Designing a minibinder against a bacterial acyl-CoA thioesterase

The target is a bacterial acyl-CoA thioesterase: MDLDLSRGVASSTHLIMPDDTNPLGSLFGGRAVEWMDIAAGLAAIRLCAHHCVTASIERLDFRVPVRWGQVAVVEAQVIGVGRTSMQVQVNMYREDPKTGQRELCTRGLFHMVALDDKGKPTPVLSAPAEGERV

The starting binder is: DEEFDEEALARFGLDPEQMRDVVRYLRRRLGPRRARRILRRLYESLRRRGFPGLSFEEFLELVE

In silico complex, binder last:
Amino acid sequence: MDLDLSRGVASSTHLIMPDDTNPLGSLFGGRAVEWMDIAAGLAAIRLCAHHCVTASIERLDFRVPVRWGQVAVVEAQVIGVGRTSMQVQVNMYREDPKTGQRELCTRGLFHMVALDDKGKPTPVLSAPAEGERV
Amino acid sequence: DEEFDEEALARFGLDPEQMRDVVRYLRRRLGPRRARRILRRLYESLRRRGFPGLSFEEFLELVE
Repeated sequence: MDLDLSRGVASSTHLIMPDDTNPLGSLFGGRAVEWMDIAAGLAAIRLCAHHCVTASIERLDFRVPVRWGQVAVVEAQVIGVGRTSMQVQVNMYREDPKTGQRELCTRGLFHMVALDDKGKPTPVLSAPAEGERV
Repeated sequence: DEEFDEEALARFGLDPEQMRDVVRYLRRRLGPRRARRILRRLYESLRRRGFPGLSFEEFLELVE
């Protein structure tokens, strides 16, 4: 039985504001991680229908700075499923508003854990109990 | 006064033509209401950083 991960996706679009940046106009890494973490959580919830929390983030690479006034697109995709965990790859791109061309700016691997209604880890593929539904 | 407005944008590192492309993109991708909300947030952020005393409507005319 092949698991269909296609439901485990999320995307968001951000205009970089001056308040998102340091005095030199570069996007704060923490703000990028915040957006990426939100996207990872949504992708995980869409796949498993349980509440999810971020357990860890690994291989977080800030490759290309993003400047205020630019458009960033965050895309999250579940790429692996364990017993109670999911691996969510999250990419942030800088997108050219004229052409739609994208450059990868930041990438991270988010480890999400499915939780039951008592806040304990639960199998990703389990049916949610009535009180566990997201 | 248009020259003053464009000089203020340039001082903040913004090219009006590039901003018009961004506005068009946001409206297409997210719809006009969400795009307007985003642009208001941008405007308010610029005002906090010393952007001149243009109204939001005047700002929109500059970047539309």

Every structure and binding outcome here comes from prediction, and none has been measured.

1. Binder I38 touches target L15, L42 lies against target L15, M17, P18 and W68, and R49 meets target P18 and salt-bridges to D19. Would I38V, L42Y and R49L hurt binding? No, they are predicted to help, and this becomes the parent, the design that further edits build on. V38 keeps L15, L49 keeps P18 but loses the salt bridge, and Y42 adds target G69. The ring may fill this nonpolar patch better, though no edit is tested alone.

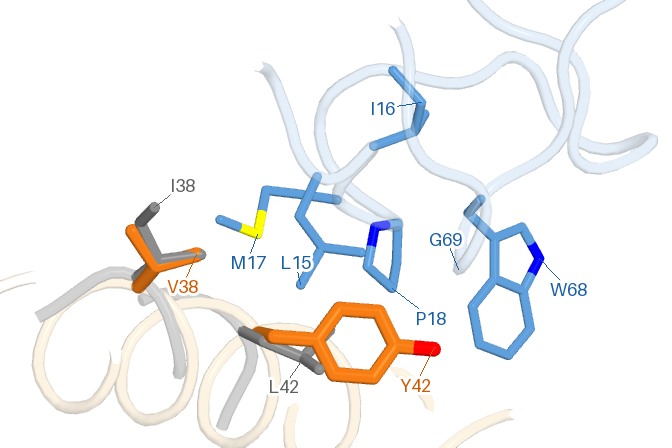
L42Y and I38V near target L15, M17, P18, W68 and G69, with old side chains gray, new ones orange and target residues blue. Dashes in these pictures mark polar contacts in a single prediction; the text goes by what most predictions agree on, which may be fewer bonds.

2. Binder D21 touches target P97 and K98, while S45 hydrogen-bonds to target D19 and R48 salt-bridges to it. Would D21S, S45R and R48N mature affinity? No, predicted affinity erodes sharply, and the parent stays. The variant has no reliable placement, perhaps because both partners of D19 change at once.

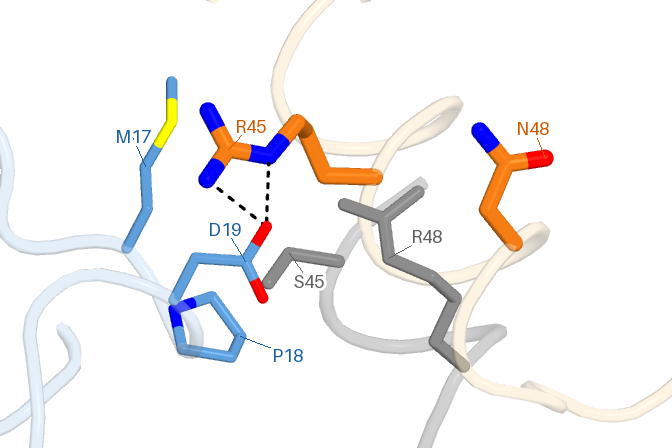
S45R and R48N beside target M17, P18 and D19.

3. Binder S45 touches target P18 and hydrogen-bonds to D19, backbone included. Does the binder bind better with S45Q? Yes, the prediction is better, and this is the new parent. Q45 keeps those bonds and adds contact with target M17 and D19, while binder L26 gains target L15. Glutamine's longer arm probably adds packing while its amide still serves D19.

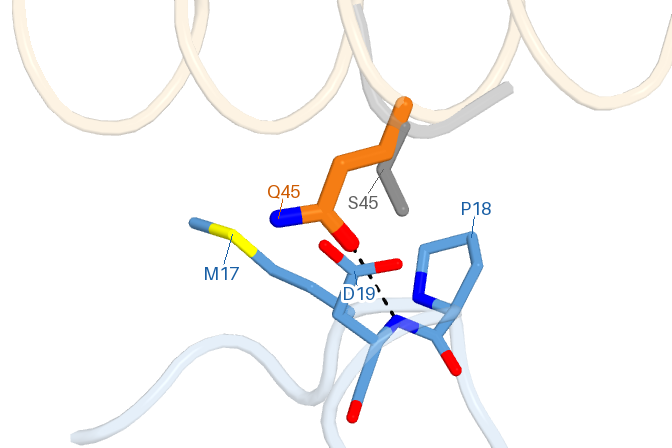
S45Q beside target M17, P18 and D19.

4. Binder R29 hydrogen-bonds to target T13 and salt-bridges to E95, close to the target's positive R102. Would R29A hurt binding? No, no real effect is predicted, and the parent stays. A29 still touches T13. Relief from charge repulsion may offset the lost bonds.

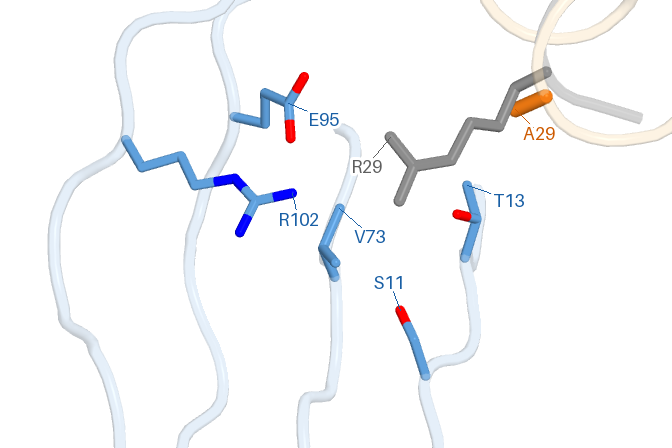
R29A near target T13, E95 and R102.

5. Binder L14 touches target W68, R41 touches target M17, and E17 has no lasting contact. Would L14Y, E17V and R41Q count as affinity maturation? No, modelled affinity falls, so they are dropped. Q41 keeps M17, but neither Y14 nor V17 holds the target. Losing the leucine beside W68 may be the cost.

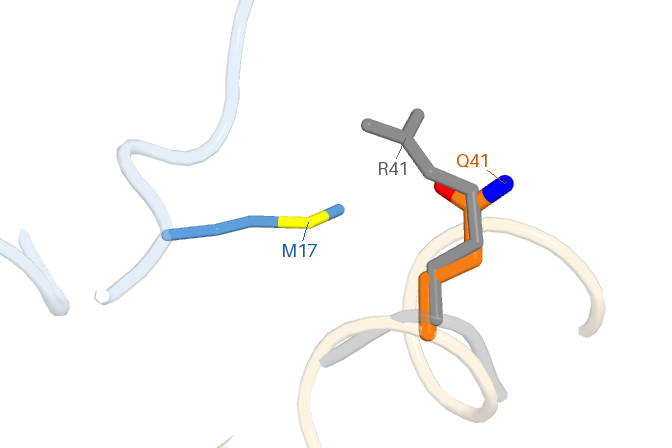
R41Q beside target M17.

6. Binder R28 only grazes target P97. Is binding better with R28Y? No, it is predicted to be far worse, and the parent stays. Y28 finds no stable contact, the binder shifts, and its Y25 and R29 stop resting against target T13. The arginine's faint contact does not explain so large an effect.

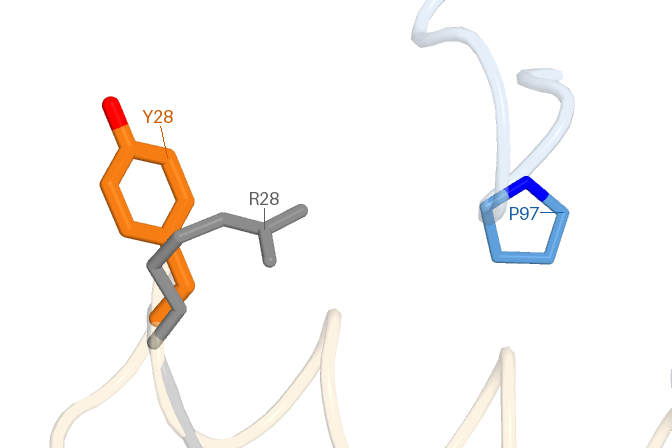
R28Y near target P97.

7. Binder L26 rests against target L15. Would L26M weaken the hold? Yes, it is predicted to hurt, so leucine stays. M26 keeps L15 and even reaches target T13, so the contacts do not explain the loss. Branched leucine may fit more snugly than flexible methionine.

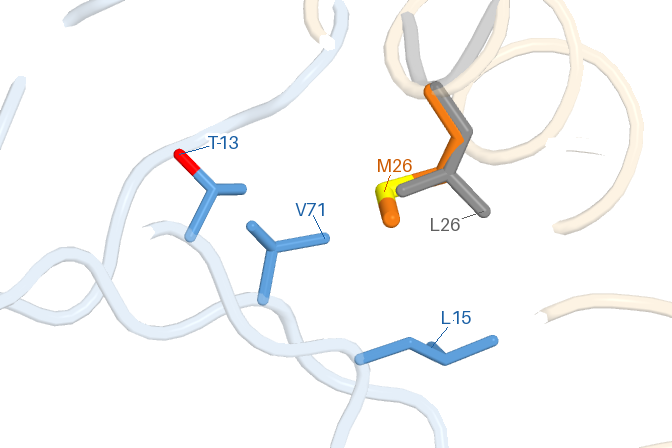
L26M among target T13, L15 and V71.

8. Binder Q45 lies along target M17, P18 and D19, hydrogen-bonding to the last. Would Q45M mature affinity? No, computed affinity drops steeply, and glutamine stays. No dependable bound structure emerges. Methionine is similar in size but cannot replace the amide's hydrogen bonds, and it probably leaves D19 crowded without a polar partner.

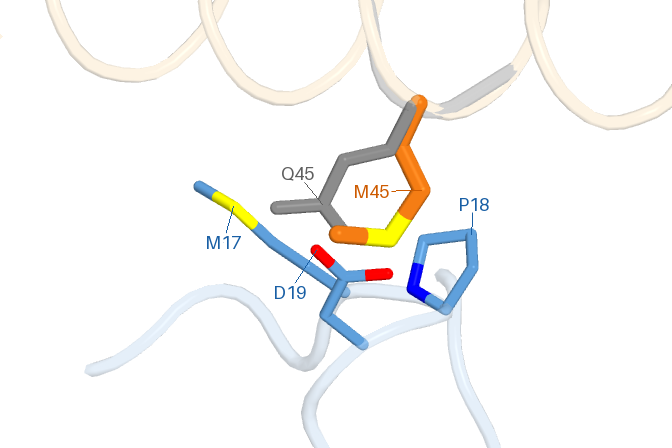
Q45M laid onto the parent's pose beside target M17, P18 and D19.

9. Binder L46 touches target W68, R48 salt-bridges to target D19, and E17 has no regular partner. Do E17D, L46V and R48Y give better binding? No, the prediction is much worse, and they are discarded. V46 touches target P18 and W68, but binder positions 17 and 48 hold nothing, and binder L14 loses W68. The missing salt bridge is a plausible cause, though it is not isolated.

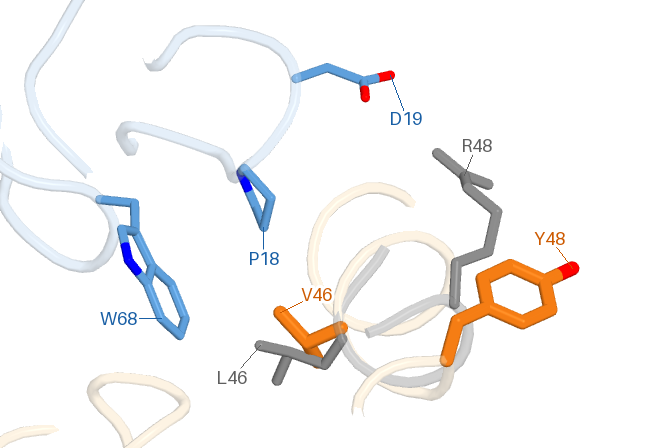
L46V and R48Y near target P18, D19 and W68.

10. Binder L46 meets target W68, while A35 and E64 make no lasting contact. Would A35L, L46F and E64R hurt binding? Yes, they are expected to, and the parent stays. F46 touches target P18 and W68, while L35 and R64 remain unengaged. Binder F12 and L49 gain interactions with W68, but binder L14 loses it and R29 leaves target T13. The larger ring may be displacing its neighbors.

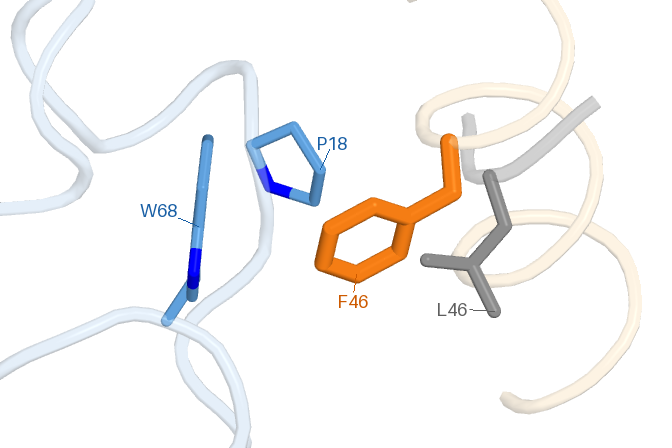
L46F beside target P18 and W68.

11. Binder F12 touches target W68, L26 touches target L15, and Q45 bonds to target D19. Would F12L, L26M and Q45R be affinity-maturing? No, predicted affinity erodes badly, and none is kept. The binding position becomes uncertain. L26M is already unfavorable alone, and arginine may be too bulky at 45 despite its suitable charge.

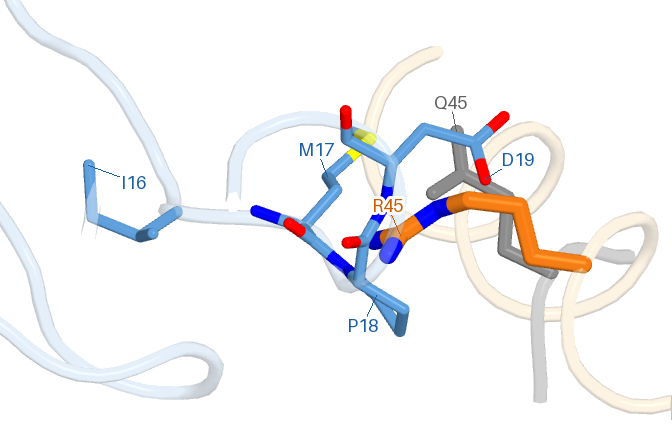
Q45R laid onto the parent's pose near target M17, P18 and D19.

12. Binder V38, R41 and L49 cover target L15, M17 and P18, respectively. Does the binder do better with V38A, R41Q and L49A? No, modelled binding is far worse, so the parent stays. There is no trustworthy placement. Shortening all three side chains probably strips too much cover from this nonpolar stretch.

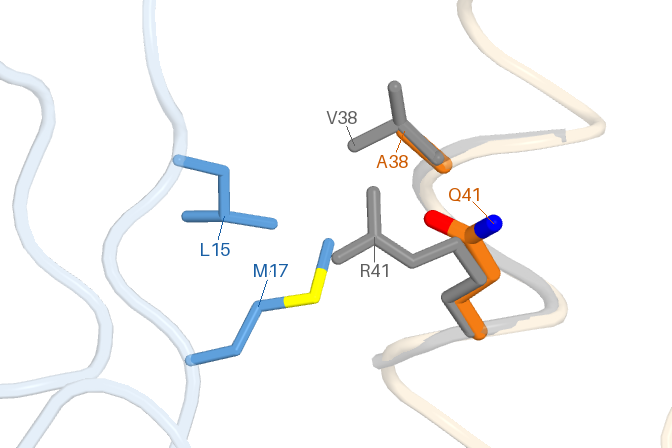
V38A and R41Q laid onto the parent's pose beside target L15 and M17.

13. Binder Q45 spans target M17, P18 and D19. Would Q45A hurt how the binder sticks? Yes, it is predicted to hurt, and glutamine stays. A45 touches only P18 and has no hydrogen bonds to D19. The loss is milder than with methionine, perhaps because a small side chain leaves D19 room for water.

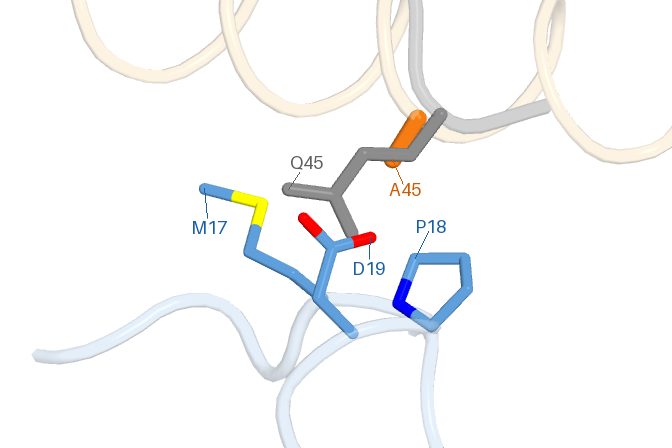
Q45A beside target M17, P18 and D19.

14. Binder D21 touches target P97 and K98, L30 brushes target T13, and Q45 bonds to target D19. Would D21E, L30V and Q45N mature affinity? No, expected affinity falls heavily, and they are dropped. No convincing complex forms. Asparagine may hold its amide at the wrong angle for D19, but the other edits could be responsible.

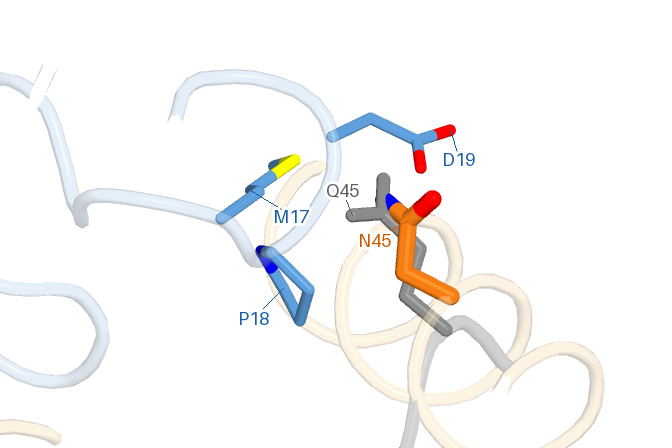
Q45N beside target M17, P18 and D19.

15. Binder Y25 lies across target T13, V71, E95 and P97 and hydrogen-bonds to E95. Is binding better with Y25N? No, it is predicted to be far worse, and tyrosine stays. The binder no longer settles reliably on the target. Asparagine is probably too small to cover this surface or to reach E95 as the hydroxyl does.

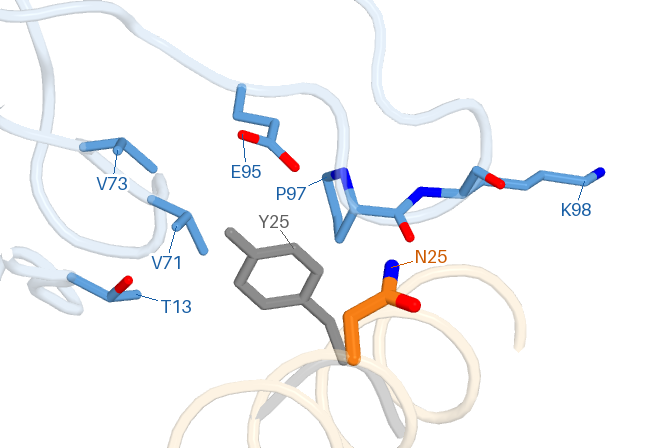
Y25N laid onto the parent's pose near target T13, V71, E95 and P97.

16. Binder L26 touches target L15, R29 bonds to target T13 and E95, and E17 has no lasting contact. Would E17D, L26K and R29L hurt binding? Yes, severely in the prediction, so the parent stays. The bound arrangement is uncertain. Since alanine is tolerated at 29, a lysine charge against nonpolar L15 is the likelier culprit.

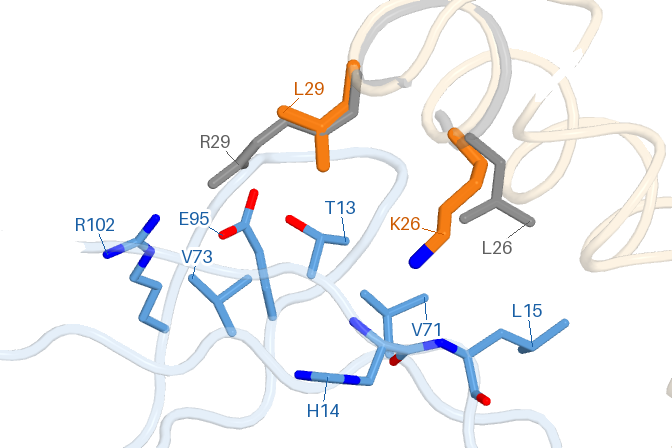
R29L and L26K laid onto the parent's pose near target T13, L15, E95 and R102.

17. Binder V38 touches target L15, Y42 covers target L15, M17, P18, W68 and G69, and E17 is unengaged. Would E17Y, V38I and Y42V mature affinity? No, computed affinity erodes greatly, and none is carried forward. The model gives no firm placement. The starting design accommodates I38, so suspicion falls on small V42 leaving a hollow.

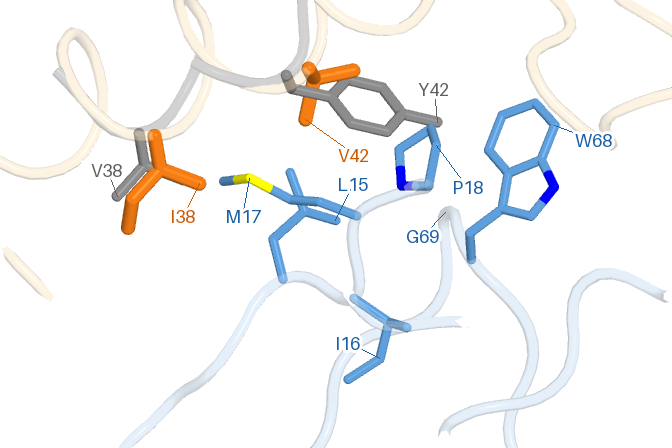
Y42V and V38I laid onto the parent's pose near target L15, M17, P18, W68 and G69.

18. Binder L14 touches target W68, L49 touches target P18, and Y42 sits between these target residues. Do L14I, Y42F and L49F give better binding? No, the prediction is worse, and the parent stays. I14 and F42 keep their predecessors' contacts, and F49 adds target P23 and W68. Elsewhere, binder L26 loses target L15, R29 loses target E95, and D21 nears the target's like-charged D96. These rearrangements may outweigh the gains.

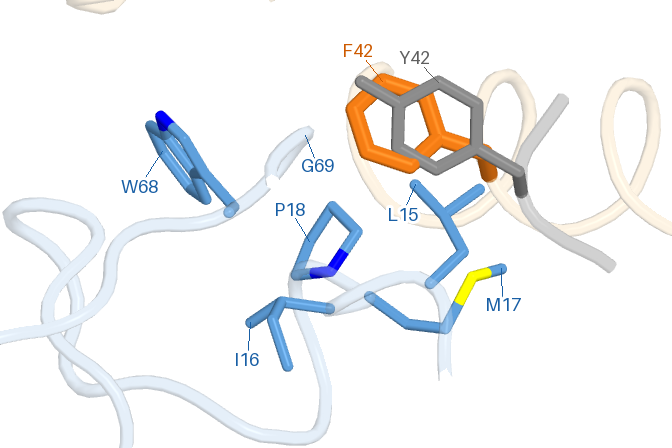
Y42F among target L15, M17, P18, W68 and G69.

19. Binder R29 bonds to target T13 and E95 near R102, while A10 and F51 have no lasting contact. Would A10E, R29A and F51L hurt binding? No, they are predicted to help, and this becomes the parent. A29 only skims T13, and E10 and L51 stay unengaged, so new contacts do not explain the gain. R29A alone is neutral, which suggests that the other edits contribute, perhaps through the binder's own fold.

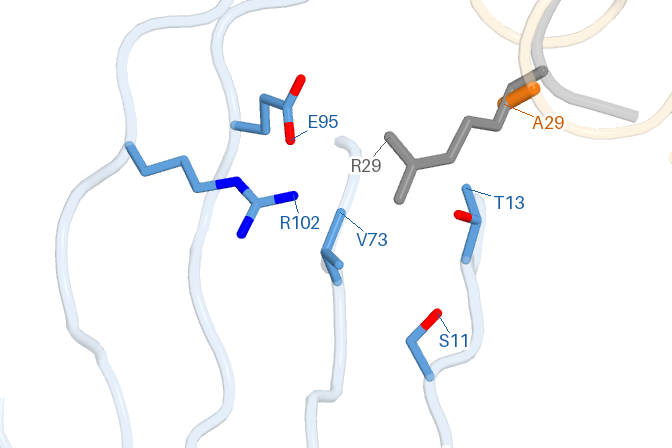
R29A near target T13, E95 and R102.

The best design comes from step 19. It carries A10E, R29A, I38V, L42Y, S45Q, R49L and F51L, and is predicted to bind far better than the start, with a confidently modelled interface.

Its sequence is: DEEFDEEALERFGLDPEQMRDVVRYLRRALGPRRARRVLRRYYEQLRRLGLPGLSFEEFLELVE

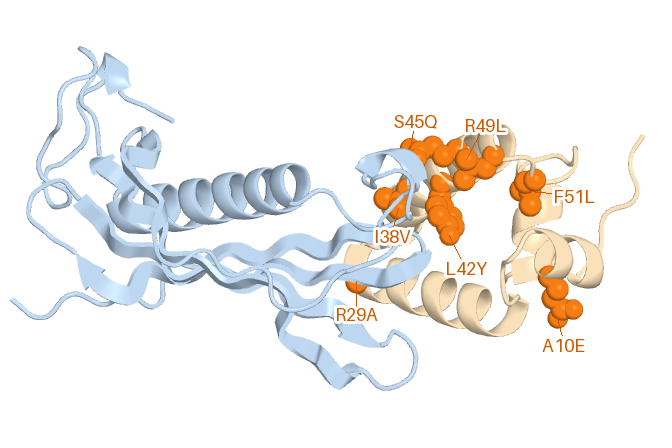
The final complex, with the target pale blue, the binder pale orange and side chains that differ from the start as orange spheres.

The predictions favor a binder that covers the target's nonpolar L15, M17, P18 and W68 while giving D19 polar partners. On the binder's third helix, that means tyrosine at 42, flanked by V38, R41, L46 and L49. Glutamine at 45 supplies both packing and hydrogen bonds to target D19, and arginine at 48 adds a salt bridge.

On the second helix, they favor tyrosine at 25 to cover target V71 and P97 and bond to E95, and leucine at 26 against target L15. Binder D21 and V22 complete the contact around target P97. Arginine is dispensable at 29 but better than tyrosine at 28.

The clearest things to avoid are asparagine at 25, methionine at 26, tyrosine at 28, and methionine or alanine at 45. Shrinking the side chains at 38, 42 and 49 or replacing R48 also looks unfavorable, though only from combined edits. Extra contacts alone do not ensure better predicted binding.